Student: The target is aspartyl-tRNA amidotransferase from a Chloroflexota bacterium.

Target sequence: MTNKTSLLSSLRDDMKTAWKAGDNGKRDTLRLVIASVENARIASKADELDDQEVLRVIQKEAKQRKESISEFTKGNRQDLVEKEQAELDVISLYLPEEMSDETLEAIIKNVIDETKVTSINDIGVVMKTLMPRLEGMADGKKANAIVRNILS

Starting minibinder: SLRDEARELIEDFERTAPELAKFAADGRAYLESGDDSAEARGVIKARGVDAKRLAGNLGVLTRKFIEVVESL

Computed backbone of the complex, before any changes:
């Protein structure tokens, strides 16, 4: 059992390790993530955030960097793209591995079989059963698109 | 020690605050450029999102500093 090592503790320990190794980029990125966790805790009026709540903060941090990369790319700001990508690479270390398309498609086909849905008009039935099984490891919009493809 | 923790918080503040000044400079340069393109607007908006994150960081650092000082 690794219960004594929370996700937040891991972020903090890794920040200290990066500092000692002279990896200022990683240290600074983790400092920003840790601060975002603290701000979320204060906004929720909680004494502590559990690992699931911390993970949601990290996912938001990653999403924001992806959005910035898109804008900086459009603006031909490769210097800013590189900075944001370096931060995103660090943040991604703390995210669960994204479910492969192959695995996602298999789960979707099983759910469609279980629900016996054959028409796109009943896609809501499929999605209601599917989304809890994904456990946040796959993009809901991507899952919806695959379901629509299968049912069309 | 608590004093060492307080020093580290001030050092983190000192590293973070200048990055907000960079946003202000970028904002001024954007306004003075006259570039009304969607691309330039997108860039400065994304810089603003980063600045908002940094400002939140400073809030956390000052709050923790106060808590540490109250414990001395």

The structures and binding effects discussed here are all computed, with no experimental measurement behind them.

The first variant is D12K. In the binder's first helix, D12 forms salt bridges with target R27 and R31. What happens with lysine there?

Tutor: Predicted binding is greatly reduced, and the binder has no reliable placement on the target. Reversing the charge probably turns attraction to two arginines into repulsion. The starting sequence remains the working design.

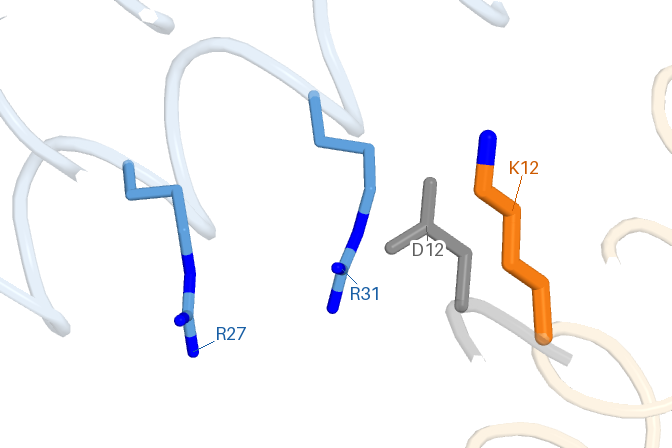
Binder edit D12K near target R27 and R31, with the old side chain gray, the new one orange and target residues blue. Each close-up shows one of several predicted models, with close polar atoms joined by dashes; the text follows the consensus of the predictions, so the two can differ.

Student: In the binder's second helix, R53 makes a salt bridge with target E61, hydrogen-bonds to Q64 and lies against the like-charged R65. What about R53P?

Tutor: It is predicted to be severely deleterious, leaving no convincing complex, so R53 stays. Proline cannot make those polar contacts, and its missing backbone NH may also disrupt the helix.

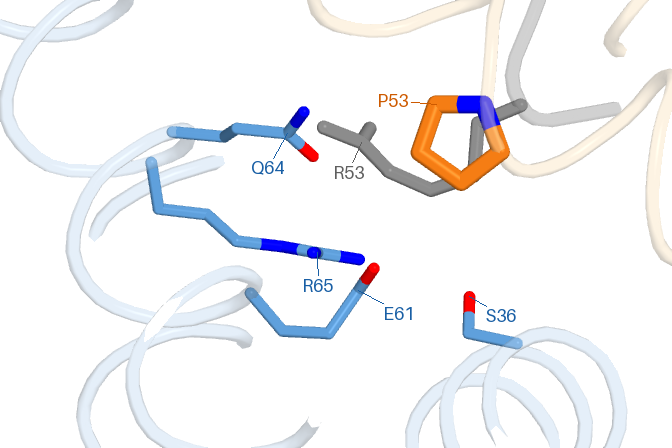
R53P overlaid on the earlier pose, with target E61, Q64 and R65.

Student: D26E lengthens an acidic side chain in the binder's first helix that has no consistent contact with the target. Does it matter?

Tutor: Predicted binding is improved, and this becomes the working design. E26 makes no consistent contact either, so the interface doesn't explain the gain. Glutamate generally suits helices better than aspartate, which may help.

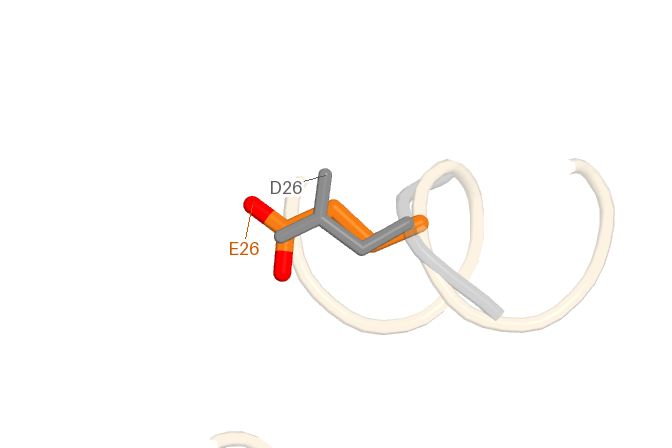
D26E, with no target residue near enough to draw.

Student: Next is R15E/G42L/A46V/R63H. Binder R15 pairs with target D28 and sits near R27, G42 grazes E71, A46 nestles against S68, E71 and F72, and R63 leans on I42.

Tutor: Predicted affinity decreases sharply, no dependable pose emerges, and the edits are dropped. Larger side chains at 42 and 46 might crowd the target helix bearing E71, but four simultaneous edits leave the cause open.

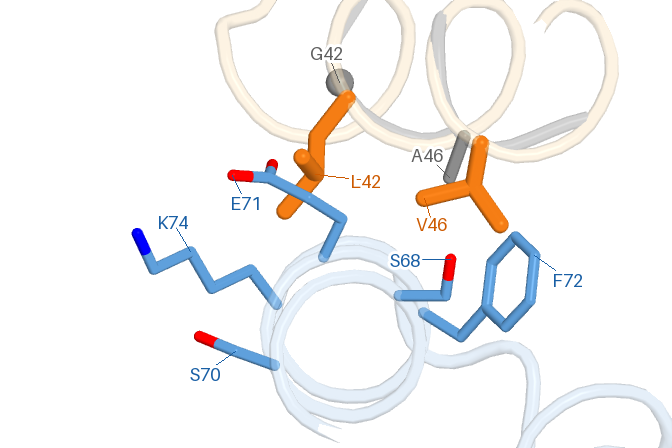
A46V and G42L overlaid on the earlier pose, with target S68, E71, F72 and K74.

Student: And D12W/A46V/R53F/K64Y? Binder D12 pairs with target R31, and A46 meets S68, E71 and F72. R53 pairs with E61 and rests on L32 and R65, while K64 touches E38 near the target's R12.

Tutor: Predicted binding is far weaker, with the docking left uncertain, so the working design stands. Aromatic rings cannot replace the salt bridges at 12 and 53. That is a plausible cause, though no edit is isolated.

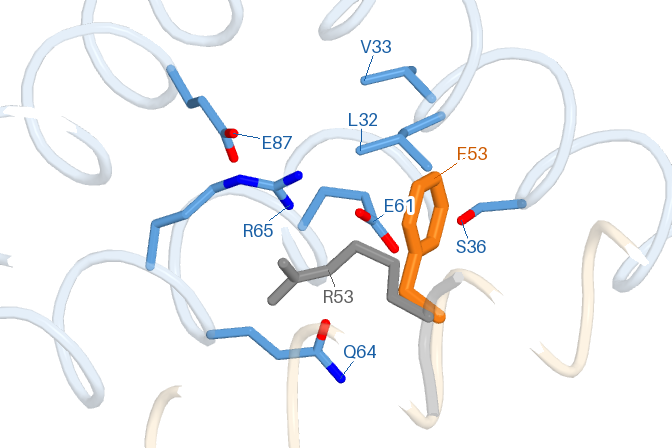
R53F overlaid on the earlier pose, with target L32, E61, Q64 and R65.

Student: A46S adds only a hydroxyl to the binder alanine facing target S68, E71 and F72. How does it fare?

Tutor: In this design, predicted affinity decreases steeply, and alanine is retained. S46 still meets S68 and F72 but loses E71, while binder T16 gains a hydrogen bond to target R31. A hydroxyl may be awkward in that snug spot, but such small contact changes hardly account for the size of the drop.

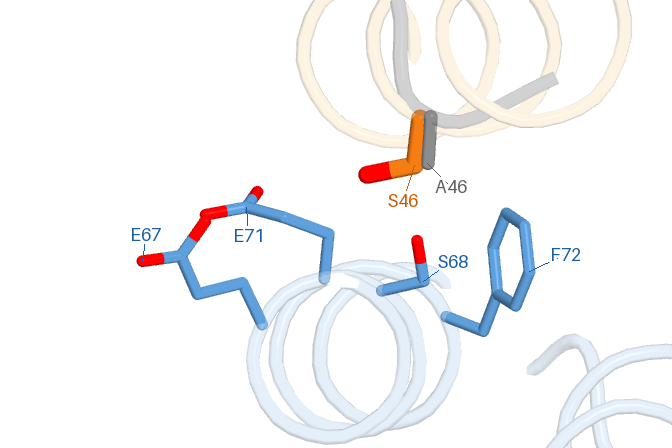
A46S with target S68, E71 and F72.

Student: Now E8R/D12E/R53Y/K64V. Binder E8 brushes target W19, D12 pairs with R31, R53 pairs with E61 beside L32 and R65, and K64 touches E38.

Tutor: The set is predicted to be strongly deleterious and is discarded. The binder finds no well-defined position. E12 preserves the negative charge, but tyrosine removes the positive one at 53, and R8 adds one near the target's arginines. Any of the four could contribute.

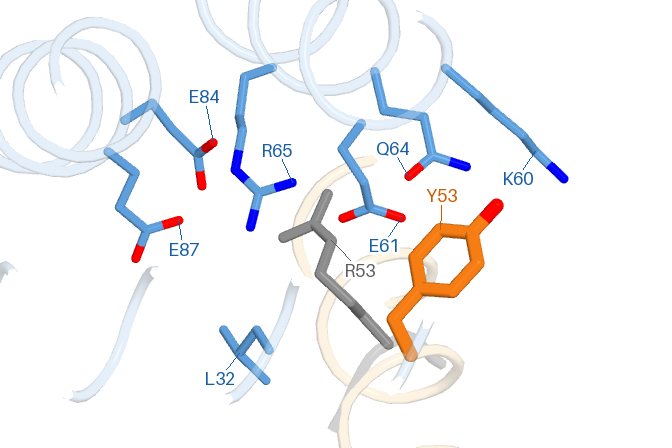
R53Y overlaid on the earlier pose, with target L32, E61, R65 and E84.

Student: D50, in the binder's second helix, lies close to target E84 and E87, which share its charge. What does D50I do?

Tutor: Predicted affinity increases, and I50 joins the working design. The isoleucine sits against target F72 and E84, and binder R53 gains salt bridges to E84 and E87. The edit likely removes repulsion, adds nonpolar contact with the phenyl ring and leaves the glutamates freer to pair with R53.

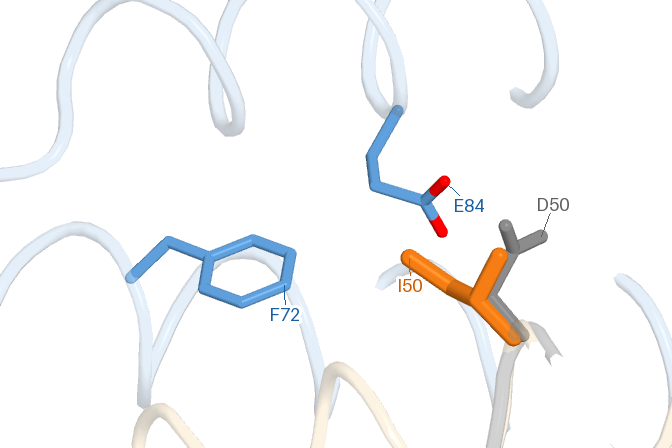
D50I with target F72 and E84.

Student: L9, in the binder's first helix, only skims target R31. What about L9K?

Tutor: Predicted binding is reduced, so leucine stays. K9 has no persistent target contact, and binder R15 now lies near R31. Extra positive charge may be unwelcome by this basic patch, or the leucine may help hold the binder's helices together.

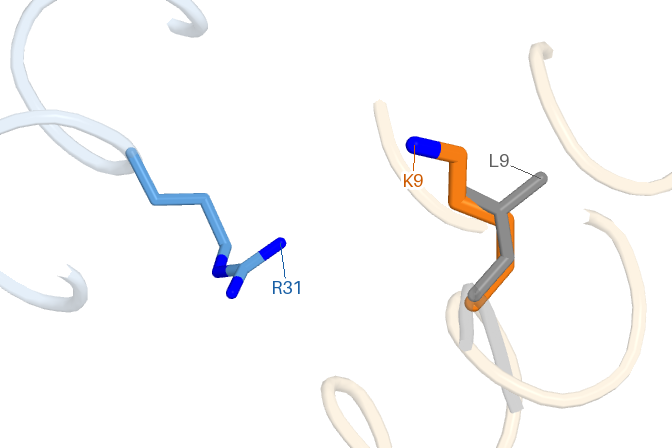
L9K with target R31.

Student: Then comes L9D/R15H/R53Y/L61D. Binder L9 and L61 both lightly touch target R31, R15 pairs with D28, and R53 now pairs with E61, E84 and E87.

Tutor: Predicted binding is much weaker, without a trustworthy pose, and nothing carries forward. Acids near R31 might look attractive, but replacing two leucines with aspartates could destabilize the binder, and R53's salt bridges are forfeited too. These effects cannot be separated.

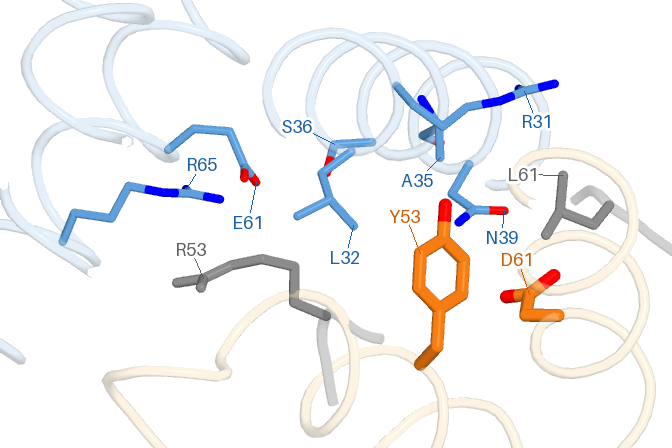
R53Y and L61D overlaid on the earlier pose, with target R31, L32, E61 and R65.

Student: G56D/N57F/L61Q/V69A falls entirely in the binder's second helix. G56 makes a backbone hydrogen bond with target N39, N57 lies against L32 and A35, L61 grazes R31, and V69 has no regular contact.

Tutor: The combination is predicted to be beneficial, and all four edits enter the working design. F57 covers target R31, L32 and A35. D56 just brushes N39, Q61 brushes R31 and A35, and A69 stays clear. Binder R53 leaves L32 and regains its hydrogen bond to Q64. A phenyl ring plausibly suits the nonpolar patch and the arginine's hydrocarbon stem, but this variant cannot apportion the credit.

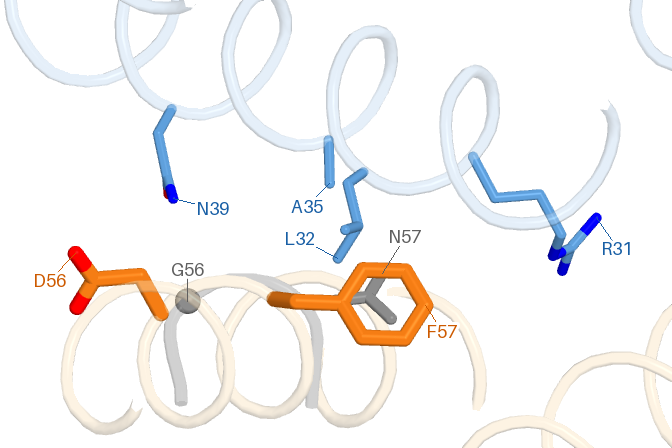
N57F and G56D with target R31, L32, A35 and N39.

Student: What of E8F/V43G/I50Y/R63S? Binder E8 skims target W19 and R31, V43 rests against F72, G75 and R77, I50 meets F72 and E84, and R63 now hydrogen-bonds to N39.

Tutor: There is a large decrease in predicted affinity, so the working design is kept. F8 reaches W19, and Y50 spreads over F72, L80, K83 and E84. However, G43 has only a backbone hydrogen bond to R77, S63 loses contact, and binder A46 slips off S68 and E71. Two new salt bridges appear elsewhere, yet the close fit around F72 seems disturbed, with no single edit clearly responsible.

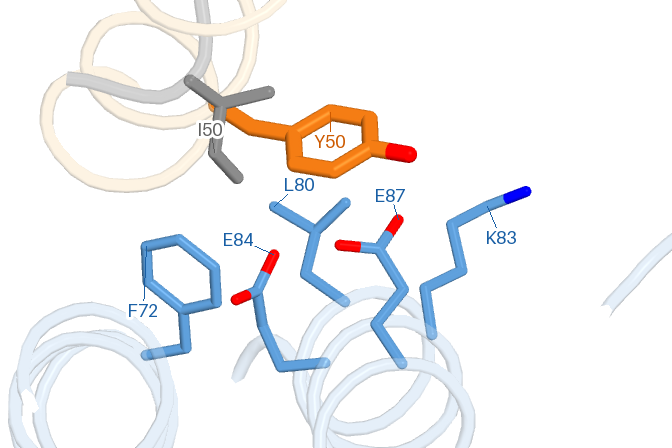
I50Y with target F72, L80, K83 and E84.

Student: A46S comes up again, now in the design carrying I50 and F57. The alanine still touches target S68, E71 and F72.

Tutor: This time predicted binding is essentially unchanged, and the edit is not adopted. Serine again keeps S68 and F72 and loses E71, while binder E19 gains a salt bridge to target K83. Perhaps the intervening edits make the interface more forgiving. The same edit can fare quite differently in another background.

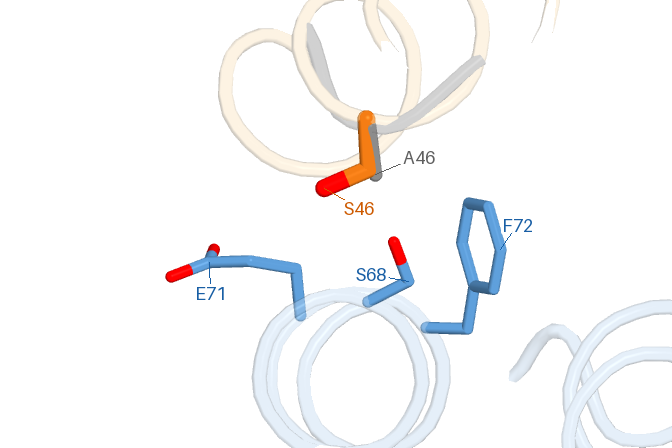
A46S in the later design, with target S68, E71 and F72.

Student: F57V puts a smaller hydrophobic side chain where the binder's ring lies over target R31, L32 and A35. What follows?

Tutor: Predicted binding is reduced drastically, and F57 stays. Valine retains L32 and A35 but misses R31. Binder R53 returns to L32, and V60 loses target N39. Hydrophobicity alone seems insufficient here: the ring's reach probably matters, and valine is also a poorer helix former.

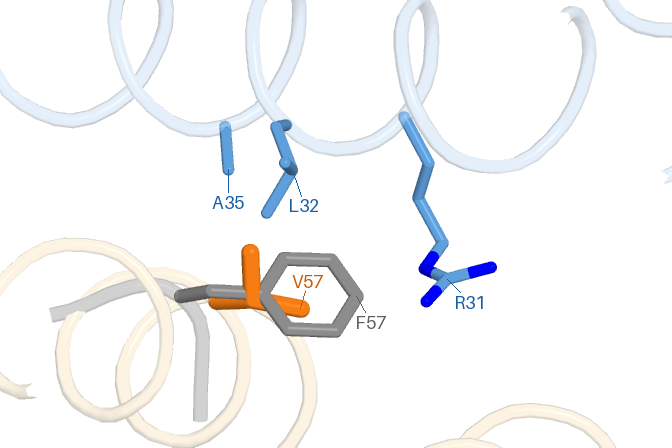
F57V with target R31, L32 and A35.

Student: Binder R47 lies along target F72 and L80, near the like-charged R77. How does R47L compare?

Tutor: It is predicted to be neutral, so R47 remains. Leucine touches only F72, and binder E26 ends up near the acidic target D79. Relief from R77's charge may roughly offset the lost L80 contact.

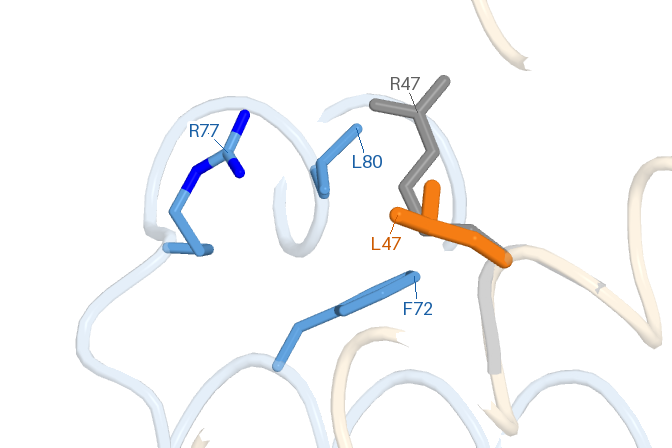
R47L with target F72, R77 and L80.

Student: G59A adds a methyl group in the binder's second helix, where the glycine makes no lasting target contact.

Tutor: Predicted affinity hardly moves, and the working design keeps glycine. A59 doesn't engage the target either, although the salt bridge between binder E19 and target K83 appears again. Any helix stabilization from alanine seems too small to register.

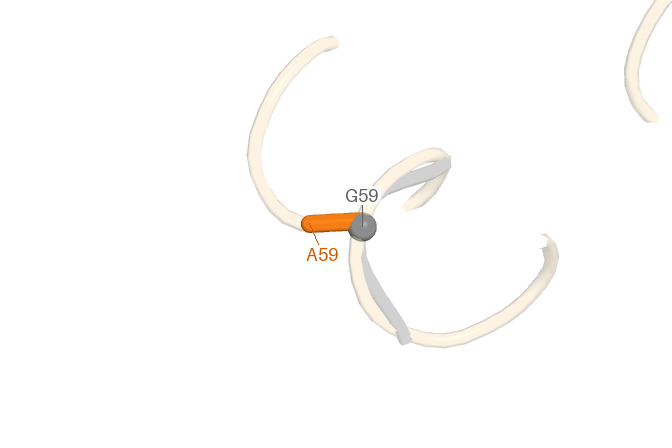
G59A, with no target residue within drawing range.

Student: Consider E5M/A24I/A46M/I50P. Binder E5 and A24 have no regular target contacts, A46 faces S68, E71 and F72, and I50 meets F72 and E84.

Tutor: Predicted binding is weaker, and the variant is set aside. M5 and I24 remain off the interface. M46 reaches F72, G75 and R77, while binder V43 loses F72 and R77, and P50 only grazes F72, L80 and K83. Methionine may displace the valine and proline may distort the helix. New contacts, including a salt bridge from binder R47 to target D79, apparently don't compensate.

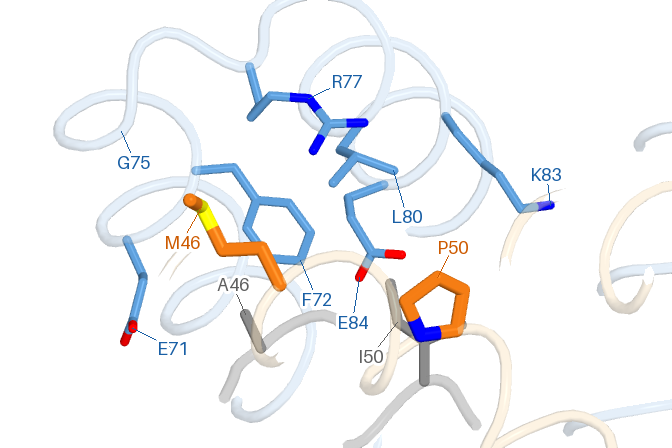
A46M and I50P with target F72, G75, R77 and L80.

Student: What about R15E alone? Binder R15 pairs with target D28, but also lies against R27 and near R31.

Tutor: Predicted binding is about unchanged, and R15 is retained. E15 sits near the like-charged D28, and binder V60 loses target N39. With both charges present on this patch, the reversal probably trades one repulsion for another.

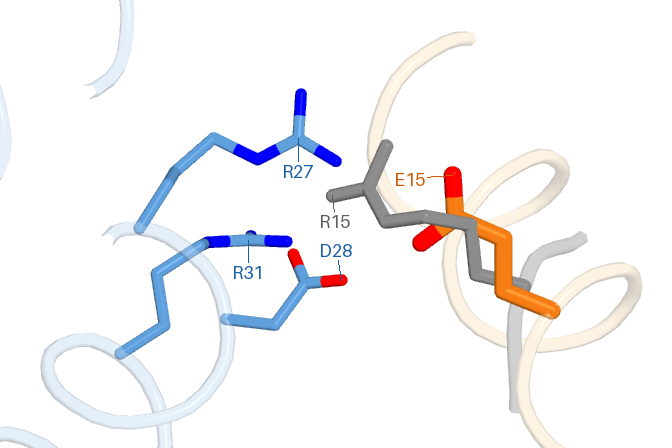
R15E with target R27, D28 and R31.

Student: Which design is best overall?

Tutor: The one carrying D26E/D50I/G56D/N57F/L61Q/V69A. Its predicted binding is far stronger than the starting design's, and its interface is modelled with confidence.

Final sequence: SLRDEARELIEDFERTAPELAKFAAEGRAYLESGDDSAEARGVIKARGVIAKRLADFLGVQTRKFIEVAESL

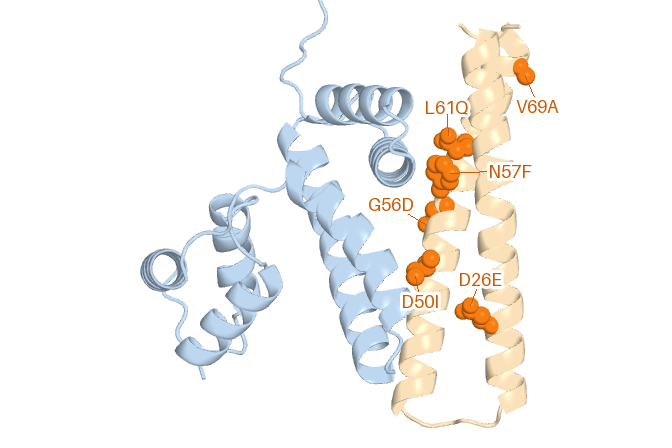
The final complex, with the target pale blue, the binder pale orange and side chains that differ from the start as orange spheres.

Student: So what does this target want from a binder?

Tutor: The predictions favor a second helix that covers two nonpolar patches. One, formed by target L32, A35 and the stem of R31, takes a large ring at binder position 57, with V60 alongside. The other, around target F72, takes a hydrophobic residue such as isoleucine at 50, supported by V43 and a small residue at 46. Alanine is the safer choice there, since serine is tolerated in only one of two backgrounds.

They also favor complementary charges: D12 facing target R31, and R53 reaching Q64, E84 and E87. Every variant replacing either fares far worse, though most carry other edits too. Positions 15, 47 and 59 look more permissive, and glutamate at 26 helps without a visible contact.

The predictions argue against lysine at 9 or 12 near the target's arginines, aspartate at 50 beside its glutamates, shrinking F57 to valine, and proline within the binding helix.